The starting design was a nanobody that laid all three of its binding loops against the endoribonuclease YbeY from Bacillota.

Target sequence: MATNNKVEISIEQKEVKIEPGIKLLMRRTCHAVLLGEEFKDKCEIGIRIVNDEIIQELNRVHRNIDEPTDVLSFPIGENGVYEKNPSTGAVILGDIVINAQRVVEQAEKYRHSVQREFAYLTAHSMLHLLGYDHVNGGLEEVRMREKEEAVLTQLGLAKGTNYYMED

Starting nanobody: QVQLQESGGGLVQPGGSLRLSCAASGSSFIVAFFGWYRQDPGKGRELVALITLTGLTVYAGSVKGRFTISRDNAKNTVYLEMSSLKPEDTAVYYCNAKVVLGGEKAQDFWGQGTQVTVSS

A model of the two together, with the target as the first chain:
Amino acid sequence: MATNNKVEISIEQKEVKIEPGIKLLMRRTCHAVLLGEEFKDKCEIGIRIVNDEIIQELNRVHRNIDEPTDVLSFPIGENGVYEKNPSTGAVILGDIVINAQRVVEQAEKYRHSVQREFAYLTAHSMLHLLGYDHVNGGLEEVRMREKEEAVLTQLGLAKGTNYYMED
Amino acid sequence: QVQLQESGGGLVQPGGSLRLSCAASGSSFIVAFFGWYRQDPGKGRELVALITLTGLTVYAGSVKGRFTISRDNAKNTVYLEMSSLKPEDTAVYYCNAKVVLGGEKAQDFWGQGTQVTVSS
């Protein structure tokens, strides 16, 4: 079922060991979000897995907030209009930057696996790349959380479910 | 404000090579995406190559395998290495940057354009 989606994932930090299967899980998460949104085009997405220091600098410049955060999204498109790779026709959605240190902290805080937390942040960010926004709160935020949990359930990562490192 | 300074265009024979550069300058900004676009007289502007913050690259089919885009994040500079140039590559080449400033919405910035002419 996998489309010709291209998810480029780079690990740019050493503070957290990224266990085998995390990248595959993140790619599956991107795919699941796209399927759930009935997005028909082939997509290209970049993901950087970084640390507190790197994401803090990005957050300071991008949001004028000099603090680490768990994730930042950099969509190319706006209002459903995307740039396309002219050689493949693929939609270039944008970039996701995930803070591995915050993943570990949040997994412990919320009593979820590290796997679930990576998948959650990936799904959350994918929805942002697709144009969802929770700035106004309320119903849109609830819809995003429902979509995120539906994706996690599809991946076998529903709340309260233990994930095994090897599938 | 962010300013884009292009360089490296010129006249070259078919089969030749050129290297375009575009430096982004200003205070406190991140360039999320750099792109090179080109425009023939009387036609619309087309994407030639694009590179994201994470290094994902995109090329027009007509230049794939001949052009290489790269970026130096420390210098906020994007490069386009053009090889095996053909007369149909003749165009004005524009640098584009999608820039995030101080927590604001991302904005597009464009260079002034640099002429590339491939002629016998």

All structures and changes in binding described here were computed from predicted interfaces, not measured. Residues are numbered sequentially along each chain, not by an antibody scheme.

In CDR1, Ile30 rested on the target's helical Leu58 and Val61, and Phe33 on target Pro75, Ile76 and Gly94. CDR2 lay across the target's strands, where binder Thr52, Leu53 and Thr54 hydrogen-bonded to target Asp95. In CDR3, Val100 met target His62, and Lys105 formed a salt bridge with target Glu78. This design was the initial baseline, and each candidate was built from and compared with the baseline then in force.

The first candidate was I30N+T57Q+V58L. Besides Ile30 on the helix, it replaced Thr57, which grazed target Lys6, and Val58, which lay against target Asn85 and Ile92. Predicted binding was about the same, and the baseline stood. Asn30 kept only target Val61, the new Leu58 kept only target Ile92, and Gln57 had no steady partner. Gains elsewhere, such as Phe33 meeting target Phe74, may have offset the losses.

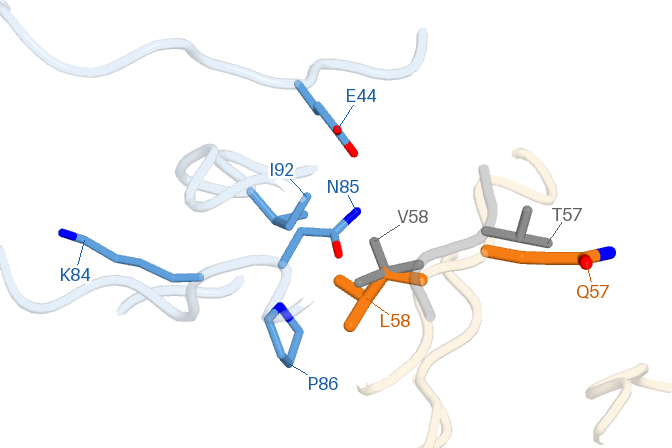
V58L and T57Q near target Asn85, Pro86 and Ile92, with old side chains gray, new ones orange and target residues blue. The close-ups each come from a single predicted structure, whose polar contacts are dashed; the text goes by what most predictions agree on, which may be fewer bonds.

L53R+G102R altered Leu53, which touched target Phe74 and bonded through its backbone to target Asp95, and Gly102, whose backbone bonded to that of target Val61. The candidate was predicted to bind worse and was dropped. It could not be placed reliably on the target. Long, charged arginines may have suited these partly nonpolar sites poorly, though neither substitution was tested alone.

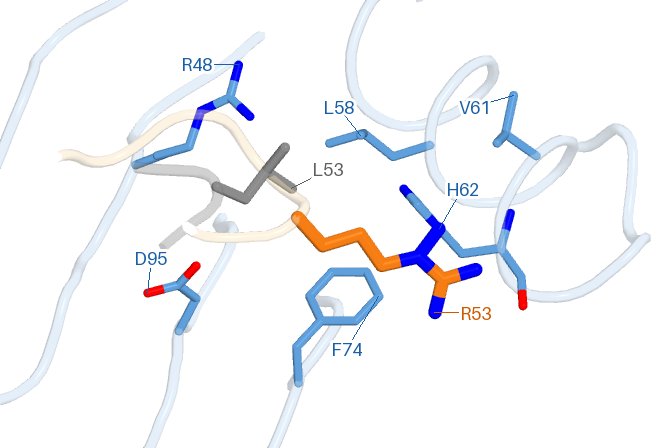
L53R among target Leu58, Phe74 and Asp95.

T52S+K105R made conservative changes to the threonine bonded to target Asp95 and the lysine paired with target Glu78. Together they were expected to help, and this became the baseline. Ser52 kept the hydrogen bond, suggesting that the hydroxyl mattered more than threonine's methyl group. Arg105 lay against target Glu78 without a salt bridge, and Val100 gained contact with target Phe74. These small differences did not clearly explain the gain.

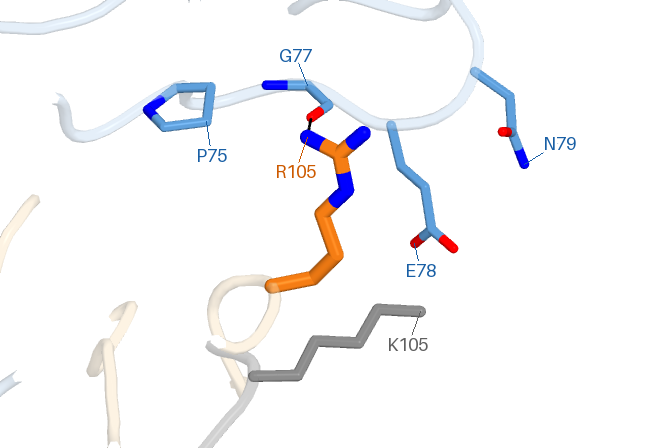
K105R beside target Pro75, Gly77 and Glu78.

In L53I+L56F, the outgoing Leu53 had a backbone bond to target Asp95, and Leu56 touched target Lys6, Glu44 and Ile45. By the model, the candidate was about as likely to bind as the baseline, and it was not kept. The nanobody shifted, setting Ile53 against target Leu58 and Phe74 and Phe56 against target Gly46. The new packing may have been cancelled by losses, including that backbone bond.

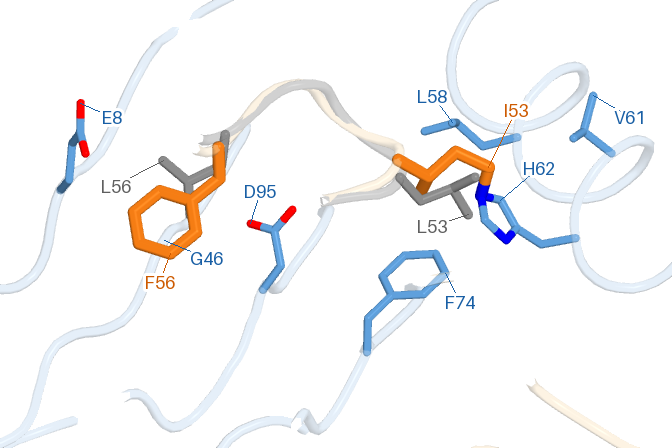
L56F and L53I near target Gly46, Leu58 and Phe74, with the old binder laid onto the new pose.

L53G+L56F+V100T replaced the same two leucines along with Val100, which sat against target His62 and Phe74. This candidate was predicted to bind better, and all three substitutions were carried forward. Gly53 preserved the backbone bond to target Asp95, and Phe56 lay on target Glu8 and Ile92. Thr100 hydrogen-bonded through its backbone to target His62 and through its hydroxyl to the backbone of target Pro75, while Val31 reached target Val61 and Phe74. Both the added bonds and the packing plausibly contributed.

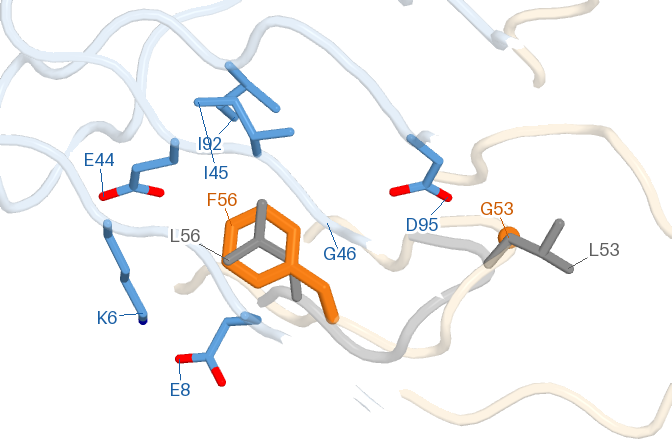
L56F and L53G with target Glu8, Ile92 and Asp95.

Next came F33Y+K98R. Phe33 was nestled among target Phe74, Ile76, Gly94 and Asp95, while Lys98 touched target Ile76 and formed a salt bridge with target Glu83. The pair was expected to hurt badly and was discarded. No dependable pose emerged, so contacts could not show whether the added hydroxyl, the bulkier cation or their combination was responsible.

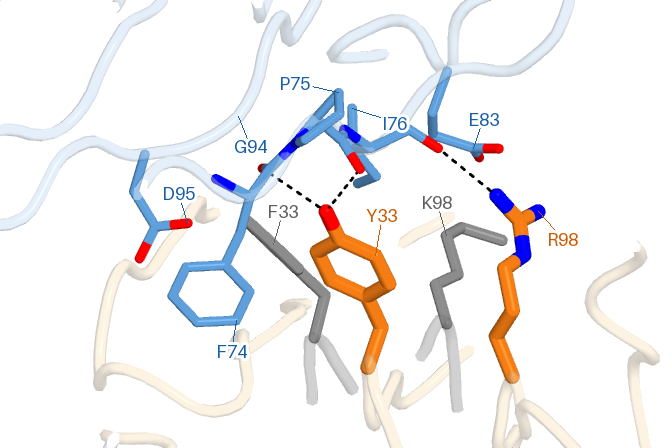
F33Y and K98R with target Phe74, Ile76, Glu83 and Asp95.

T54P+G103R changed Thr54, which lay along target Gly46, Ile47 and Arg48 and held target Asp95 by both backbone and side chain, and Gly103, which skimmed target His62. The model made this candidate far less likely to bind, and it was rejected. Its placement was uncertain. Proline has neither a backbone NH nor a hydroxyl, so lost bonds to the aspartate were a likely cause, although Arg103 could have contributed.

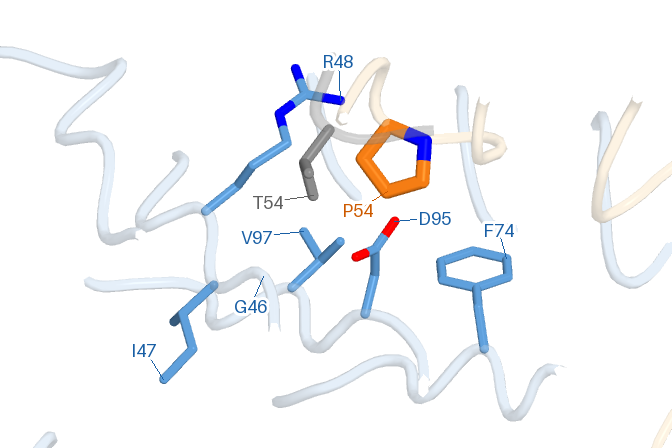
T54P facing target Gly46, Arg48 and Asp95.

Y59F+Q107I involved Tyr59, whose backbone bonded to target Ser87, and Gln107, which lightly touched target Glu78. A much weaker binder was expected, so the baseline stayed. The candidate had no reliable pose, and the old contacts offered little explanation, since phenylalanine can make the same backbone bond as tyrosine.

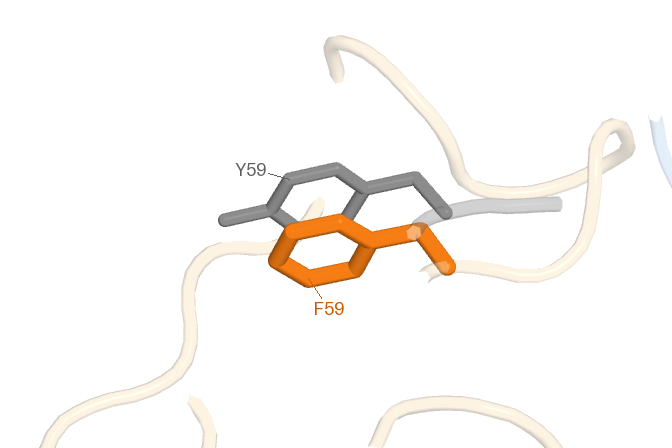
Y59F, with no target residue near enough to be drawn.

V58L+T100S lengthened the valine lying on target Asn85 and Ile92 and trimmed the threonine engaged with target His62 and Pro75. It was predicted to bind far worse and was set aside, with no trustworthy structure to inspect. Both substitutions removed beta branching, which restricts local conformation. Yet V58L had been tolerated in the first candidate, so leucine there was not harmful in every setting.

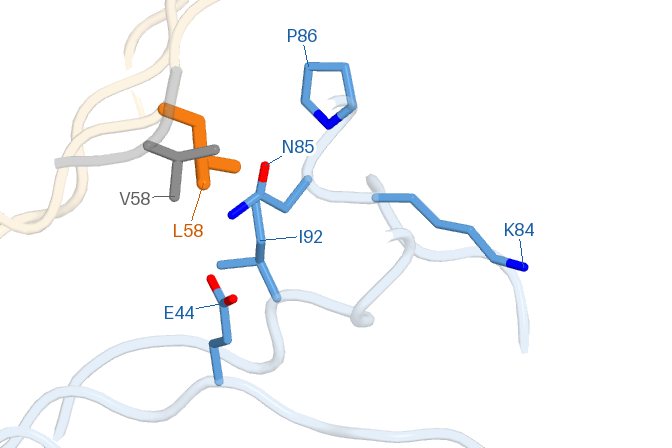
V58L beside target Asn85, Pro86 and Ile92.

In S52Q+G103K, the serine hydrogen-bonded to target Asp95 became glutamine, and the glycine at the edge of target His62 became lysine. Binding was far less likely, by the model, and neither substitution was kept. No pose was convincing. Serine and threonine had both reached the aspartate with a short side chain, so glutamine may have been too long. Losing glycine's flexibility was another possible cause.

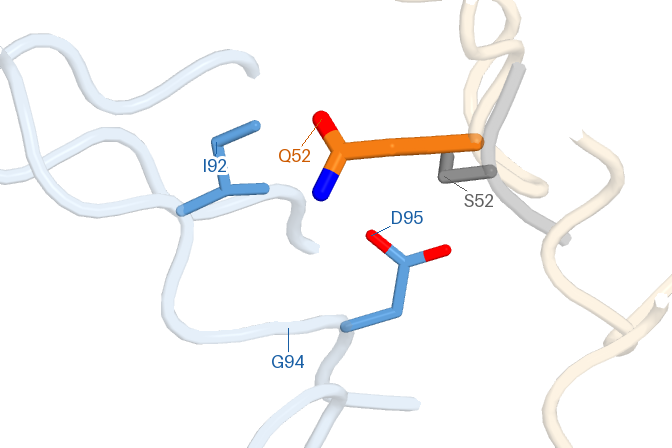
S52Q near target Ile92, Gly94 and Asp95.

F33L+A106V exchanged the ring seated among target Phe74, Ile76, Gly94 and Asp95, together with Ala106, which also touched target Ile76. These substitutions were expected to hurt greatly and were abandoned. The nanobody could not be positioned with confidence. Leucine may have filled the site less well than a flat ring, though the valine's part remained unknown.

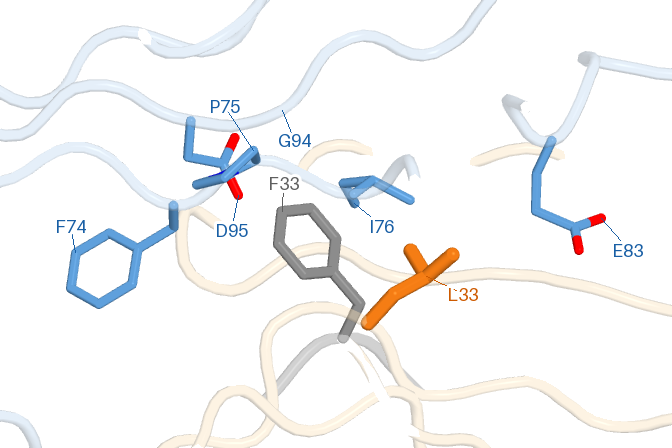
F33L among target Phe74, Ile76 and Gly94.

F33Y+L50Y put tyrosines at that same ring position and at Leu50, which brushed target Ile76, Glu83 and Ile92. The candidate was predicted to bind much worse, leaving the baseline unchanged. It gave no credible pose. Because both positions faced target Ile76, two large rings may have crowded one another.

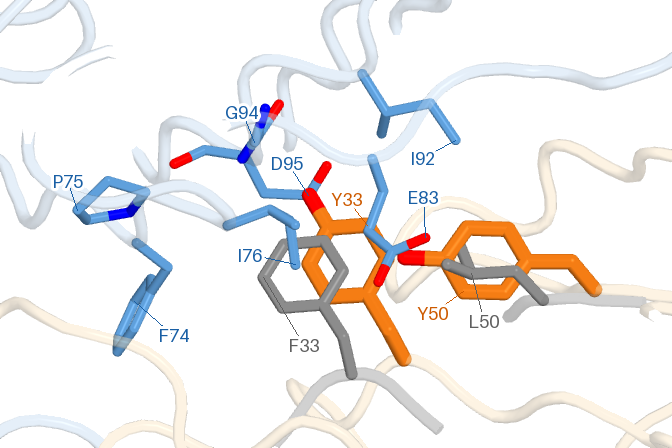
F33Y and L50Y around target Phe74, Ile76, Glu83 and Ile92.

F56Y+D108E modified Phe56, which rested on target Glu8 and Ile92, and Asp108, which sat near the like charge of target Glu78. It was expected to be a far weaker binder and was not adopted. Tyr56 traded the packing for a hydrogen bond to target Glu44, and Glu108 approached another acid, target Glu83. Binder Ile30 and Val31 also lost contacts. The new bond apparently did not repay the lost packing, and the charge repulsion probably persisted.

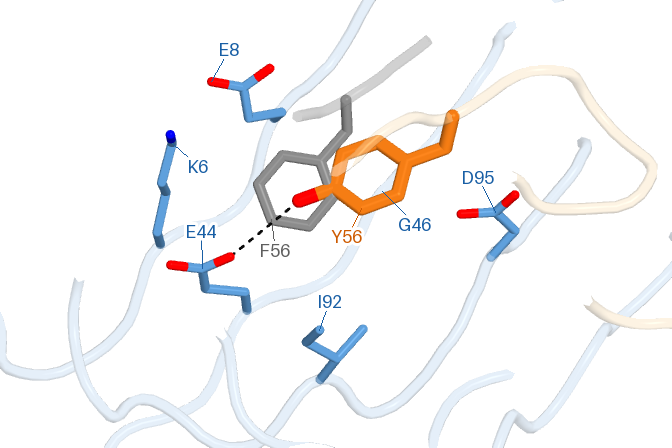
F56Y with target Glu8, Glu44 and Ile92.

S28D+I30L+G53I spanned two loops. Ser28 had grazed target Val61, Ile30 had lain on target Glu57, Leu58 and Val61, and Gly53 had offered only its backbone bond to target Asp95. The candidate was predicted to bind far better and became the baseline. Ile53 kept that bond while packing against target Phe74 and Asp95. Asp28 remained peripheral, Leu30 touched only target Glu57, and Val31 gained target His62. Filling the space beside the target's phenylalanine was a plausible benefit, but Ile53 had earlier appeared in a neutral candidate and could not take sole credit.

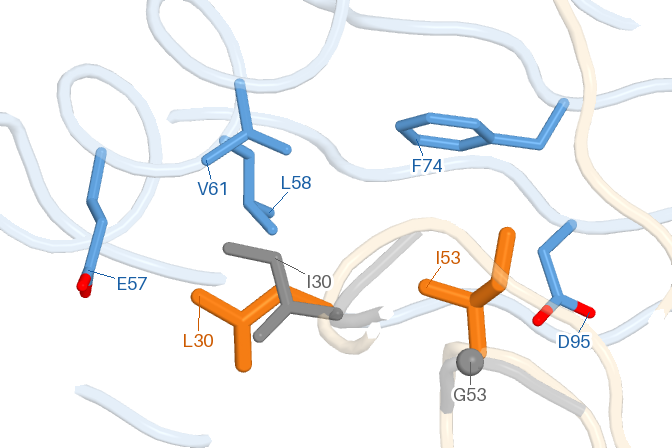
I30L and G53I with target Glu57, Val61, Phe74 and Asp95.

S27L+A106L enlarged Ser27, in faint contact with target Val61, and Ala106, which lay on target Ile76. The pair was expected neither to help nor to hurt, and the baseline remained. Leu27 found no lasting partner, while Leu106 covered target Ile76 and Gly77 and made a backbone bond to target Glu78. Why the extra contacts brought no predicted gain was unclear.

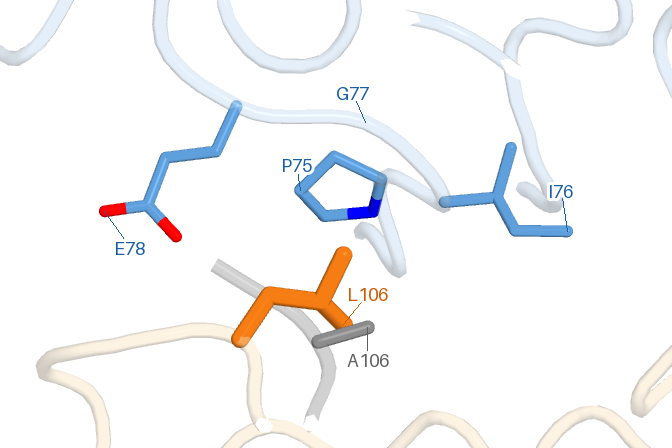
A106L alongside target Ile76, Gly77 and Glu78.

F33Y+T100S revisited Phe33, still among target Phe74, Ile76, Gly94 and Asp95, and Thr100, which now simply leaned on target His62. Predicted binding hardly changed, and the candidate was not retained. Tyr33 kept the ring's packing and added hydrogen bonds to the backbone of target Phe74 and Asp95, while Ser100 bonded through its backbone to target His62. The earlier setbacks involving these substitutions therefore probably depended on their partners or on the older baseline.

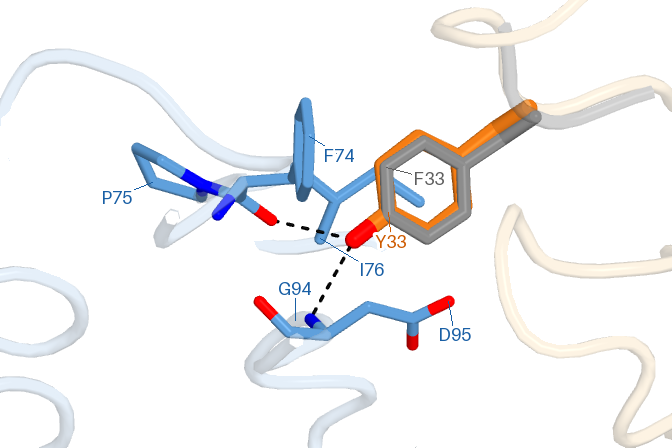
F33Y among target Phe74, Ile76, Gly94 and Asp95.

G55D+E104Q changed Gly55, which had no steady contact, and Glu104, which just reached target Glu78. This candidate was more likely to bind, by the model, and both substitutions were kept. Asp55 formed a salt bridge with target Arg48, to which Thr54 also gained a backbone bond, and Gln104 grazed target Pro75. Adding an acid beside an arginine and removing one near a glutamate probably improved the charge match, although the two effects were not separated.

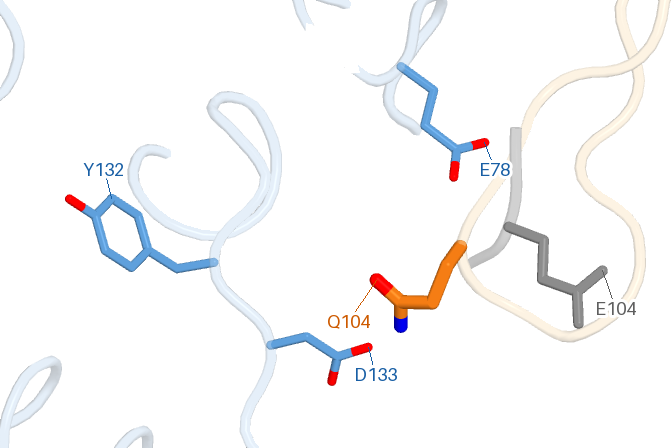
E104Q near target Glu78, Tyr132 and Asp133.

That candidate was the best overall. It carried S28D+I30L+T52S+L53I+G55D+L56F+V100T+E104Q+K105R and was predicted to bind far better than the starting design, with a confidently modelled interface.

Final nanobody: QVQLQESGGGLVQPGGSLRLSCAASGSDFLVAFFGWYRQDPGKGRELVALISITDFTVYAGSVKGRFTISRDNAKNTVYLEMSSLKPEDTAVYYCNAKVTLGGQRAQDFWGQGTQVTVSS

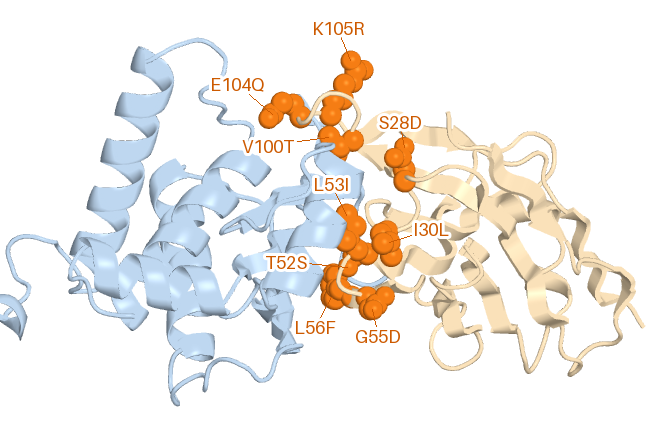
The final complex, with the target pale blue, the binder pale orange and side chains that differ from the start shown as orange spheres.

Against this target, the predictions favored a binder centered on target Asp95 and the nonpolar patch at target Phe74 and Ile76. Short hydroxyl side chains at binder positions 52 and 54, aided by the CDR2 backbone, held the aspartate. An aromatic ring at 33, supported by Val31 and Ile53, covered the patch, while Phe56 and Val58 extended the packing and Thr100 met target His62. Around this core, the favored design paired opposite charges: binder Asp55 with target Arg48, binder Lys98 with target Glu83, and binder Arg105 with target Glu78.

The predictions disfavored candidates with proline at binder position 54, glutamine at 52, arginine at 53, leucine at 33, tyrosine at 50 or 56, or long cations in place of Gly102 and Gly103. Each came with another substitution, so these are cautions rather than isolated effects. Even mild-looking pairs such as F33Y+K98R and Y59F+Q107I were expected to hurt greatly, and extra contacts did not by themselves ensure better predicted binding.